# Reshaping a minibinder against a Deinococcus UspA domain

An arginine stood beside a largely nonpolar strand at the binding site of the target, a UspA domain-containing protein from Deinococcus. All structures and binding effects described here were computed, not measured.

Target sequence: MLKTVLVPVDDDPCSEHCVQYAFDLARLLGSQVVILHVATCADGLDRGKTILERLGHGGRFPARMLLIQHPSVPEAVLKVIEKHKADLLLLGRCAGDAFTVREGIREKLLEQSPIPVQVVPIQMKTRPSYLDRFQTGV

Starting minibinder: MIEVKIKVGNFEITIRVRMTKKSPYIELEDLPYDPDDVLLVPLPRESPDVFQLIVLKVDEDGKLIEREFSLKVDGTEVEEDKTEIPLN

Computed backbone of the complex, before any changes:
């Protein structure tokens, strides 16, 4: 089924929700999660490392974390899809994204992705994750 | 973009689907209940006008409910298929 789920991230709240969604999927399906940050210049690499370390601490499963410097975020994501043979691209959507650079990146990925794209909107969590209630061992 | 309503147990979820030239795009609509109970697994389409979706939901008893749907891009037909997902 799904073997590899790719999650491009930044330092925003919808990235945290998207990563949690990806971990929930991966637990149920036995998939690998690849968390990707693209820094568009060398000055962004230290920030990117901090983002990945923070999001990796939020996961309950091992994830592969990639930090890539590339001038074009959509091109970098598409290259990672090919190189790591990702099966699903998960993108977060924050409130107020209309007419932003982030929306433009999302729209380009929606048009060009060779694999299914799922957009995970920001949501308030009021309960434990699916894994706390899921009984896969029965 | 097409809005599709899917019933899973006693929930009704709304998804938004757009077909691109290369792949399906899916957005889970905000639910009035806890959306953490629902996960969507899009599958490669079988034909240019059919989109497949597996919906995973954990019910109130902690049991996994699994449903597979075939959705037509023209937006109205939902057909539930019998498919097992290996979860081990």
């Amino acid at each position: 089924m799904l073997k590899t789920v790719l999650v491009p991230v930044d330092d925003d709240p919808c990235s945290e929700h998207c990563v949690q969604y990806a971990f929930d999927l991966a637990r149920l399906l036995g998939s690998q999660v690849v968390i990707l940050h693209v820094a568009t210049c060398a000055d962004g690499l230290d920030r990117g490392k901090t983002i990945l370390e923070r999001l990796g601490h939020g996961g309950r499963f091992p994830a592969r974390m990639l930090l890539i410097q590339h001038p074009s975020v959509p091109e970098a994501v598409l290259k990672v899809i090919e190189k790591h043979k990702a099966d699903l691209l998960l993108l977060g959507r924050c409130a107020g994204d209309a007419f932003t650079v982030r929306e433009g990146i999302r729209e380009k990925l929606l048009e060009q992705s060779p694999i299914p794209v799922q957009v995970v909107p920001i949501q308030m969590k009021t309960r434990p994750s699916y894994l706390d209630r899921f009984q896969t061992g029965v | 973009m097409i809005e599709v309503k899917i019933k899973v147990g006693n929930f009704e979820i709304t998804i938004r689907v757009r077909m691109t030239k290369k792949s399906p795009y899916i957005e889970l609509e905000d639910l009035p209940y806890d959306p953490d109970d629902v996960l969507l697994v899009p599958l490669p389409r079988e034909s240019p006008d059919v989109f497949q979706l597996i919906v995973l939901k954990v019910d109130e008893d902690g049991k996994l409910i699994e449903r597979e749907f075939s959705l037509k891009v023209d937006g109205t037909e939902v057909e539930e298929d019998k498919t097992e997902i290996p979860l081990n």

Binder residues 24 to 26 paired backbone to backbone with target Val117 and Val119, while binder Glu27 formed a salt bridge with the arginine, target Arg93. Binder Leu39, Val41 and Leu56 covered the target helix bearing Tyr21 and Leu29. Each candidate carried several swaps in the binder and was compared with its parent, the best design up to that point.

## The paired strand and its surroundings

Pro24 to Ile, Ile26 to Val and Val58 to Ile were together predicted to be advantageous and were kept. Strand pairing persisted, and the longer Ile58 reached target Tyr130 as well as Phe134. Isoleucine also generally suits a strand better than proline, although no swap was isolated.

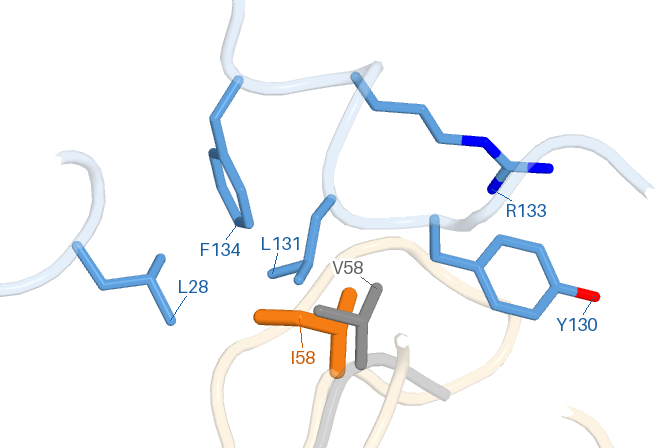
Val58 to Ile near target Tyr130 and Phe134, with the old side chain gray, the new one orange and target residues blue. The close-ups each come from a single predicted structure, whose polar contacts are dashed; the text follows the consensus of the predictions, so the two can differ.

Ser23 to Leu, Ile24 to Phe and Leu39 to Trp ranked about level with the parent, which stayed. Leu23 traded a hydrogen bond to the backbone of target Ile115 for broader nonpolar contact, Phe24 only grazed the target strand, and Trp39 added target Leu28. Gains and losses may have cancelled.

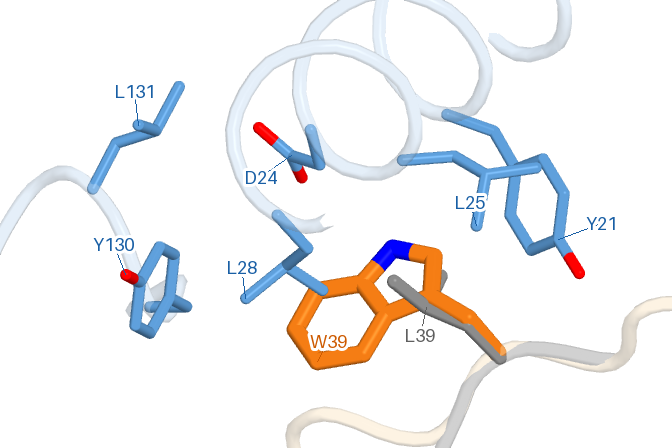
Leu39 to Trp beside target Tyr21, Asp24, Leu25 and Leu28.

Ile24 to Asp, Glu27 to Lys and Leu43 to Ile were predicted to be severely damaging. The candidate could not be placed reliably on the target. Plausibly, Asp24 brought a charge against nonpolar target Pro116, while Lys27 turned attraction to target Arg93 into repulsion.

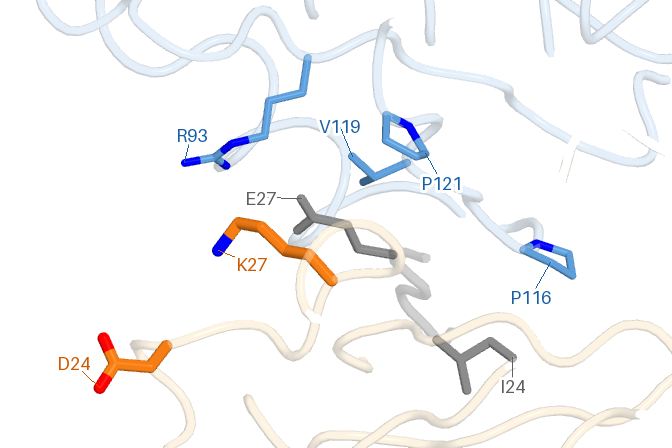
Glu27 to Lys and Ile24 to Asp, with target Arg93, Pro116 and Val119.

## The helix face and the target's tail

Asp37 to Tyr with Val50 to Gln ranked lower and was dropped. Asp37 had rested against target Tyr130; in a shifted pose, Tyr37 hydrogen-bonded to target Asp24 and met target Pro128 and Leu131. Position 50 had no lasting target contact before or after, so the contacts left the decline unexplained.

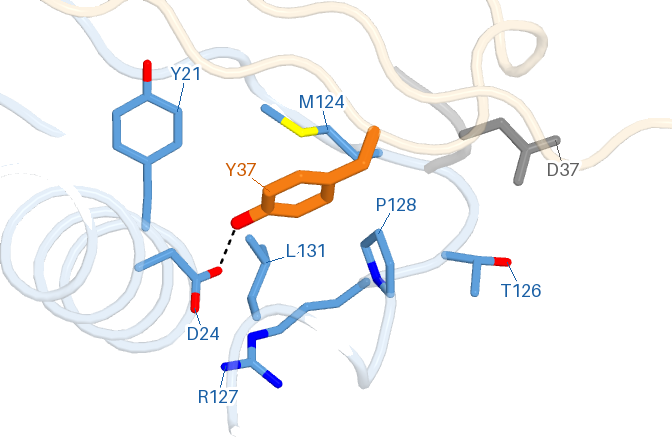
Asp37 to Tyr near target Asp24, Pro128 and Leu131, with the old binder overlaid on the new pose.

Arg18 to Lys, Leu28 to Ile and Asp37 to Tyr gave a better predicted binder, which became the parent. Position 18 gave up salt bridges to target Glu107 and Glu111, while Ile28 settled against target Pro121. Tyr37 again hydrogen-bonded to target Asp24 and lay against Met124, Pro128 and Leu131 of the target's tail, a mixed surface suited to a ring with a polar tip. Its opposite fortunes in two candidates suggested that the accompanying swaps mattered.

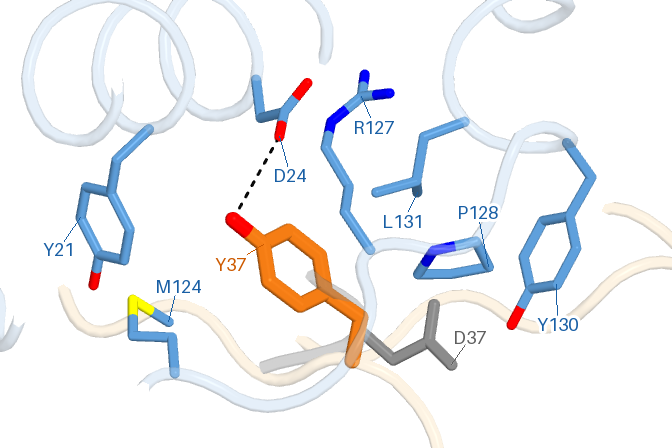
Asp37 to Tyr among target Asp24, Met124, Pro128 and Leu131.

Ser23 to Gly, Leu31 to Phe and Tyr37 to Asp were computed to be highly unfavorable. No dependable binding mode emerged. The swaps removed side chains that had hydrogen-bonded to target Ile115 and Asp24, possibly loosening two separate parts of the interface.

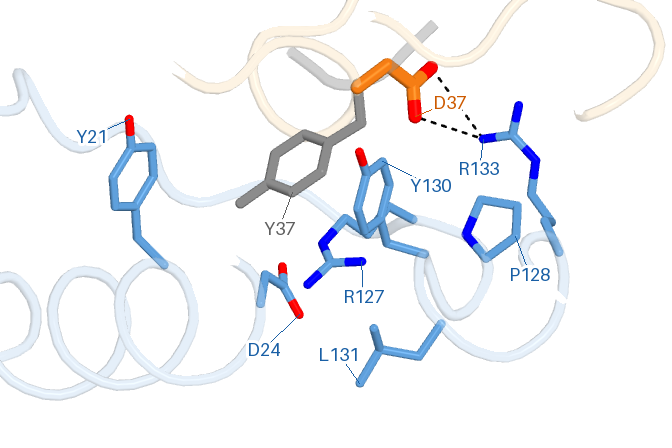
Tyr37 to Asp, with target Asp24, Pro128 and Leu131.

## Across the strand and helix

Val26 to Thr, Leu31 to Asp and Val41 to Lys were predicted to destabilize the complex greatly. Thr26 preserved strand pairing, and position 31 still had no steady partner. Lys41, however, lost valine's contact with target Leu2, and the binder shifted. A charge at this nonpolar patch was a likely liability.

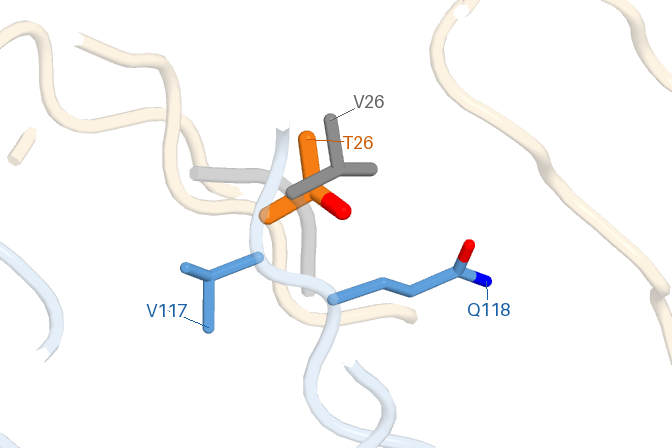
Val26 to Thr beside target Val117 and Gln118.

Glu27 to Ile and Leu56 to Val produced a poorer predicted binder. Ile27 still touched target Val119 but could not form a salt bridge with target Arg93, which paired with binder Glu29 instead. The shorter Val56 met target Leu28 in place of Leu29. Either change could have been responsible.

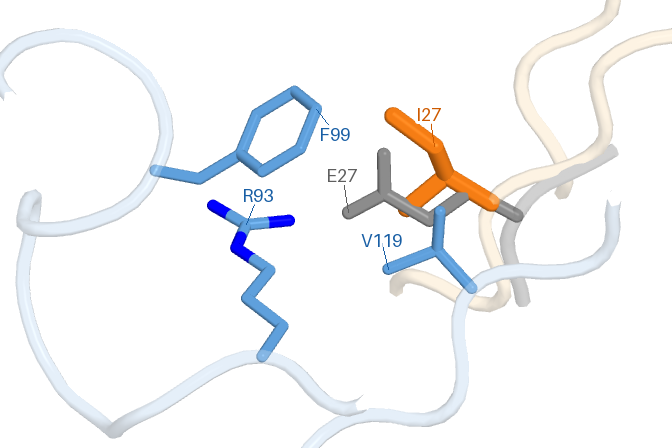
Glu27 to Ile, with target Arg93, Phe99 and Val119.

Reverting Tyr37 to Asp and Ile58 to Val was computed to be unfavorable. Asp37 lost the hydrogen bond to target Asp24 and merely brushed target Tyr130. Val58 kept target Phe134 but lost target Leu131 and a backbone hydrogen bond to target Tyr130. The smaller pair apparently filled this region less well.

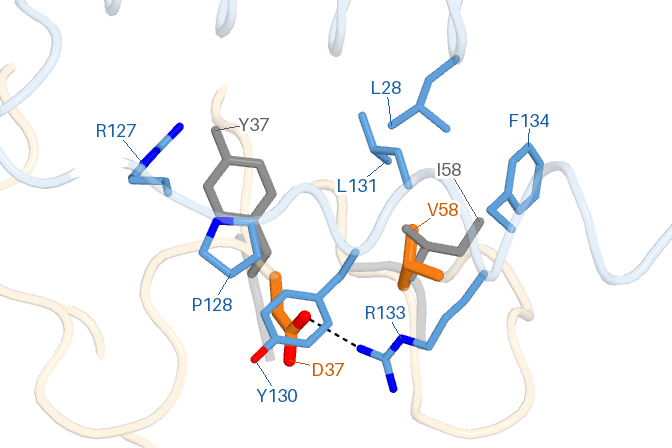
Tyr37 to Asp and Ile58 to Val near target Tyr130, Leu131 and Phe134.

Val26 to Ile with Glu77 to Ile was predicted to be tolerated, without displacing the parent. Ile26 retained the backbone bonds and added contact with target Gln118, while position 77 stayed out of the interface. Either branched, nonpolar residue seemed adequate at position 26.

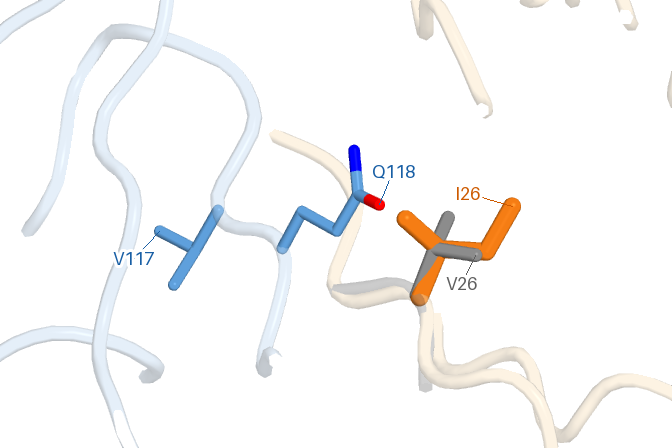
Val26 to Ile next to target Val117 and Gln118.

## Binder loops and the interface rim

Thr20 to Ile and Pro32 to Asp ranked far lower. The original residues had only skimmed target Leu110 and Lys125, respectively, and the candidate's placement was uncertain. Contacts did not explain the loss, though altered loop shapes might have contributed.

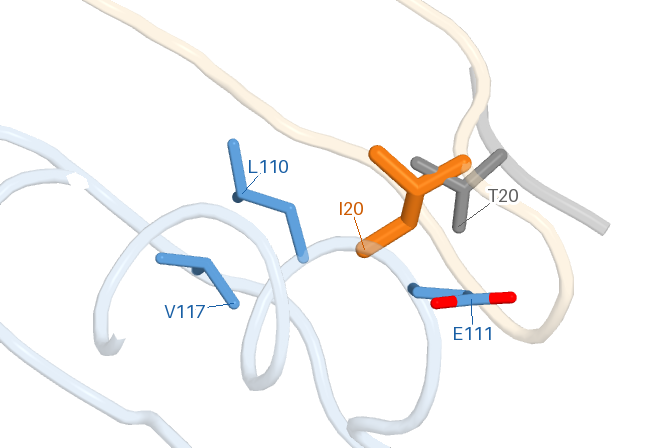
Thr20 to Ile, with target Leu110, Glu111 and Val117.

Tyr37 to Ser, Arg45 to Leu and Ile58 to Val were predicted to be damaging. Ser37 held none of tyrosine's contacts, Val58 lost hold of the target's tail, and position 45 remained unengaged. Shrinking positions 37 and 58 together again appeared costly.

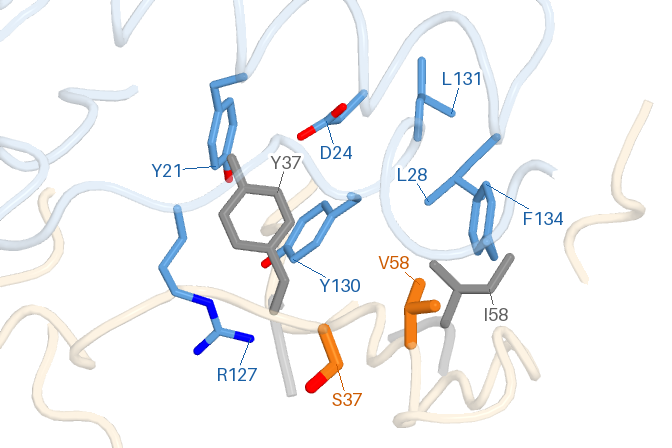
Tyr37 to Ser and Ile58 to Val, with target Asp24, Leu28, Leu131 and Phe134.

Leu43 to Glu, Leu56 to Phe and Glu60 to Lys made a much poorer predicted binder, with no trustworthy docking arrangement. Glu43 may have put a charge near target Met1 and Pro116, Phe56 may have crowded target Leu29, and Lys60 may have disturbed contact with target Tyr130.

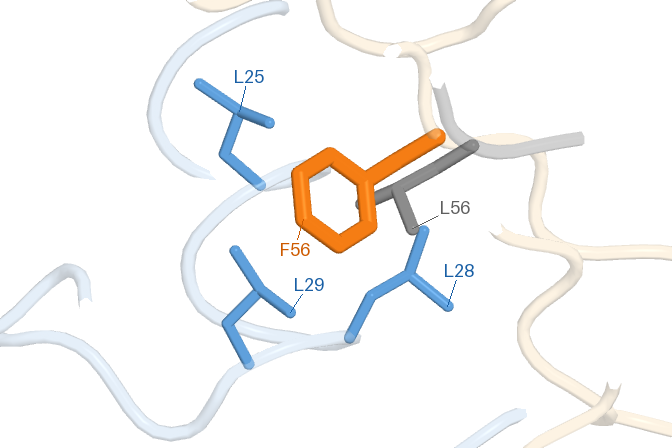
Leu56 to Phe near target Leu25, Leu28 and Leu29, with the candidate overlaid on the parent's pose.

Asp30 to Asn and Asp36 to Gly were predicted to stabilize the complex and were carried forward. Asn30 gained a faint contact with target Pro121, and position 36 still only grazed target Tyr130. The benefit may have been indirect: binder Leu31 now met target Tyr21 and made a backbone hydrogen bond to target Gln123, which binder Tyr33 also touched.

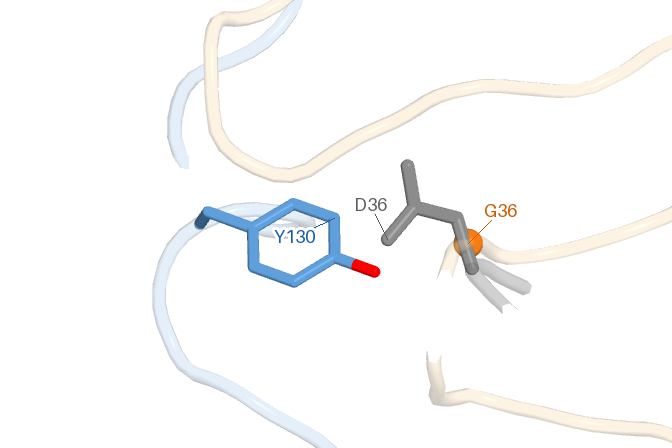
Asp36 to Gly beside target Tyr130.

Glu27 to Ile with Gly36 to Thr was computed to be strongly unfavorable. The complex could not be modelled with confidence. Removing the glutamate that paired with target Arg93 again accompanied a decline, although threonine might also have restricted the loop at position 36.

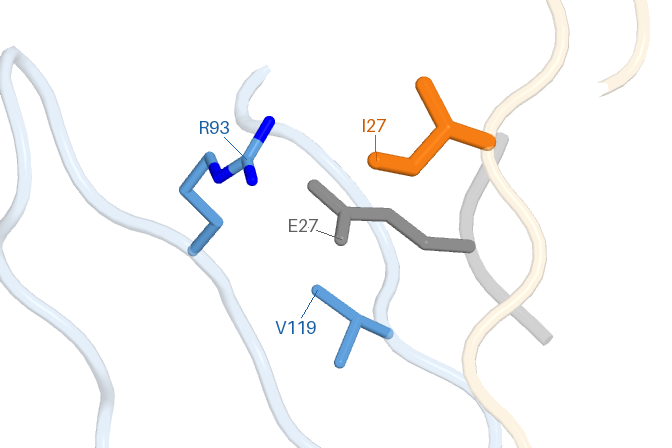
Glu27 to Ile near target Arg93 and Val119, with the candidate superimposed on the parent's pose.

Gln52 to Thr and Phe69 to Asn ranked higher and were kept. Neither position engaged the target steadily before or after, so the cause was unclear. The pose shifted, bringing binder Leu43 against target Leu2 and binder Leu31 and Tyr37 against target Gln123, while the loop contacts gained in the parent were lost.

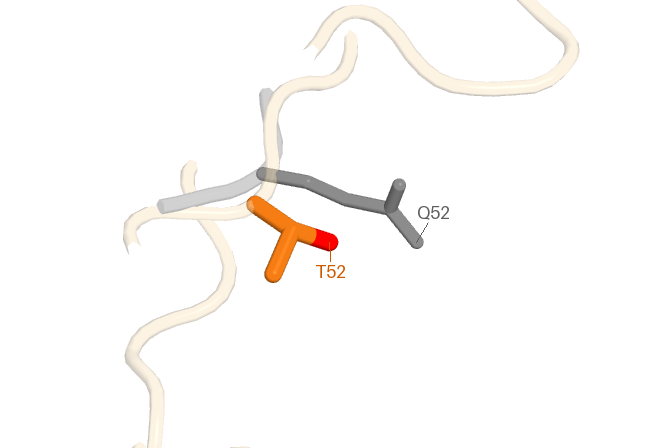
Gln52 to Thr, with no target residue near enough to be drawn.

## The whole interface

That last candidate was the best overall, ranking far above the start with a confidently predicted interface.

Final sequence: MIEVKIKVGNFEITIRVKMTKKSIYVEIENLPYDPGYVLLVPLPRESPDVFTLIVLKIDEDGKLIERENSLKVDGTEVEEDKTEIPLN

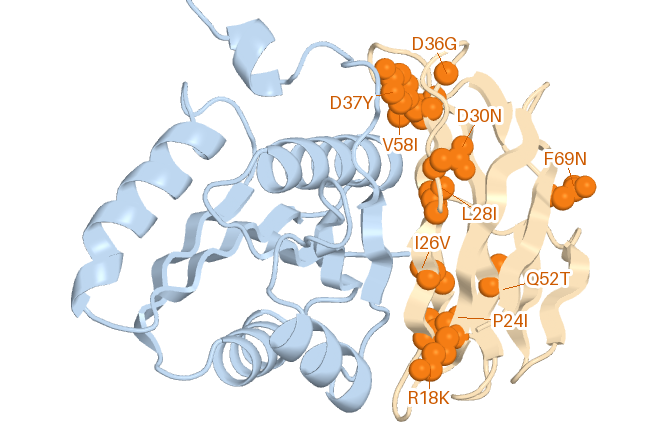
The final complex, with the target pale blue, the binder pale orange and side chains that differ from the start as orange spheres.

The predictions favored a binder strand paired with target Val117 and Val119, carrying branched nonpolar residues at 24 and 26 and Tyr25 against target Leu110. On either side, binder Ser23 hydrogen-bonded to the backbone of target Ile115, and acidic Glu27 met target Arg93. Nonpolar binder Leu39, Val41, Pro42 and Leu43 covered the target helix and target Leu2, Leu88 and Pro116. Tyrosine at 37 with isoleucine at 58 was preferred to smaller pairs, although their target partners in the final pose had become Gln123 and Asp24.

The predictions argued against charges at binder positions 24, 41 and 43, loss of the acid at 27, and the assumption that loops with little contact could be changed freely. Because every candidate combined swaps, each of these preferences remained an inference.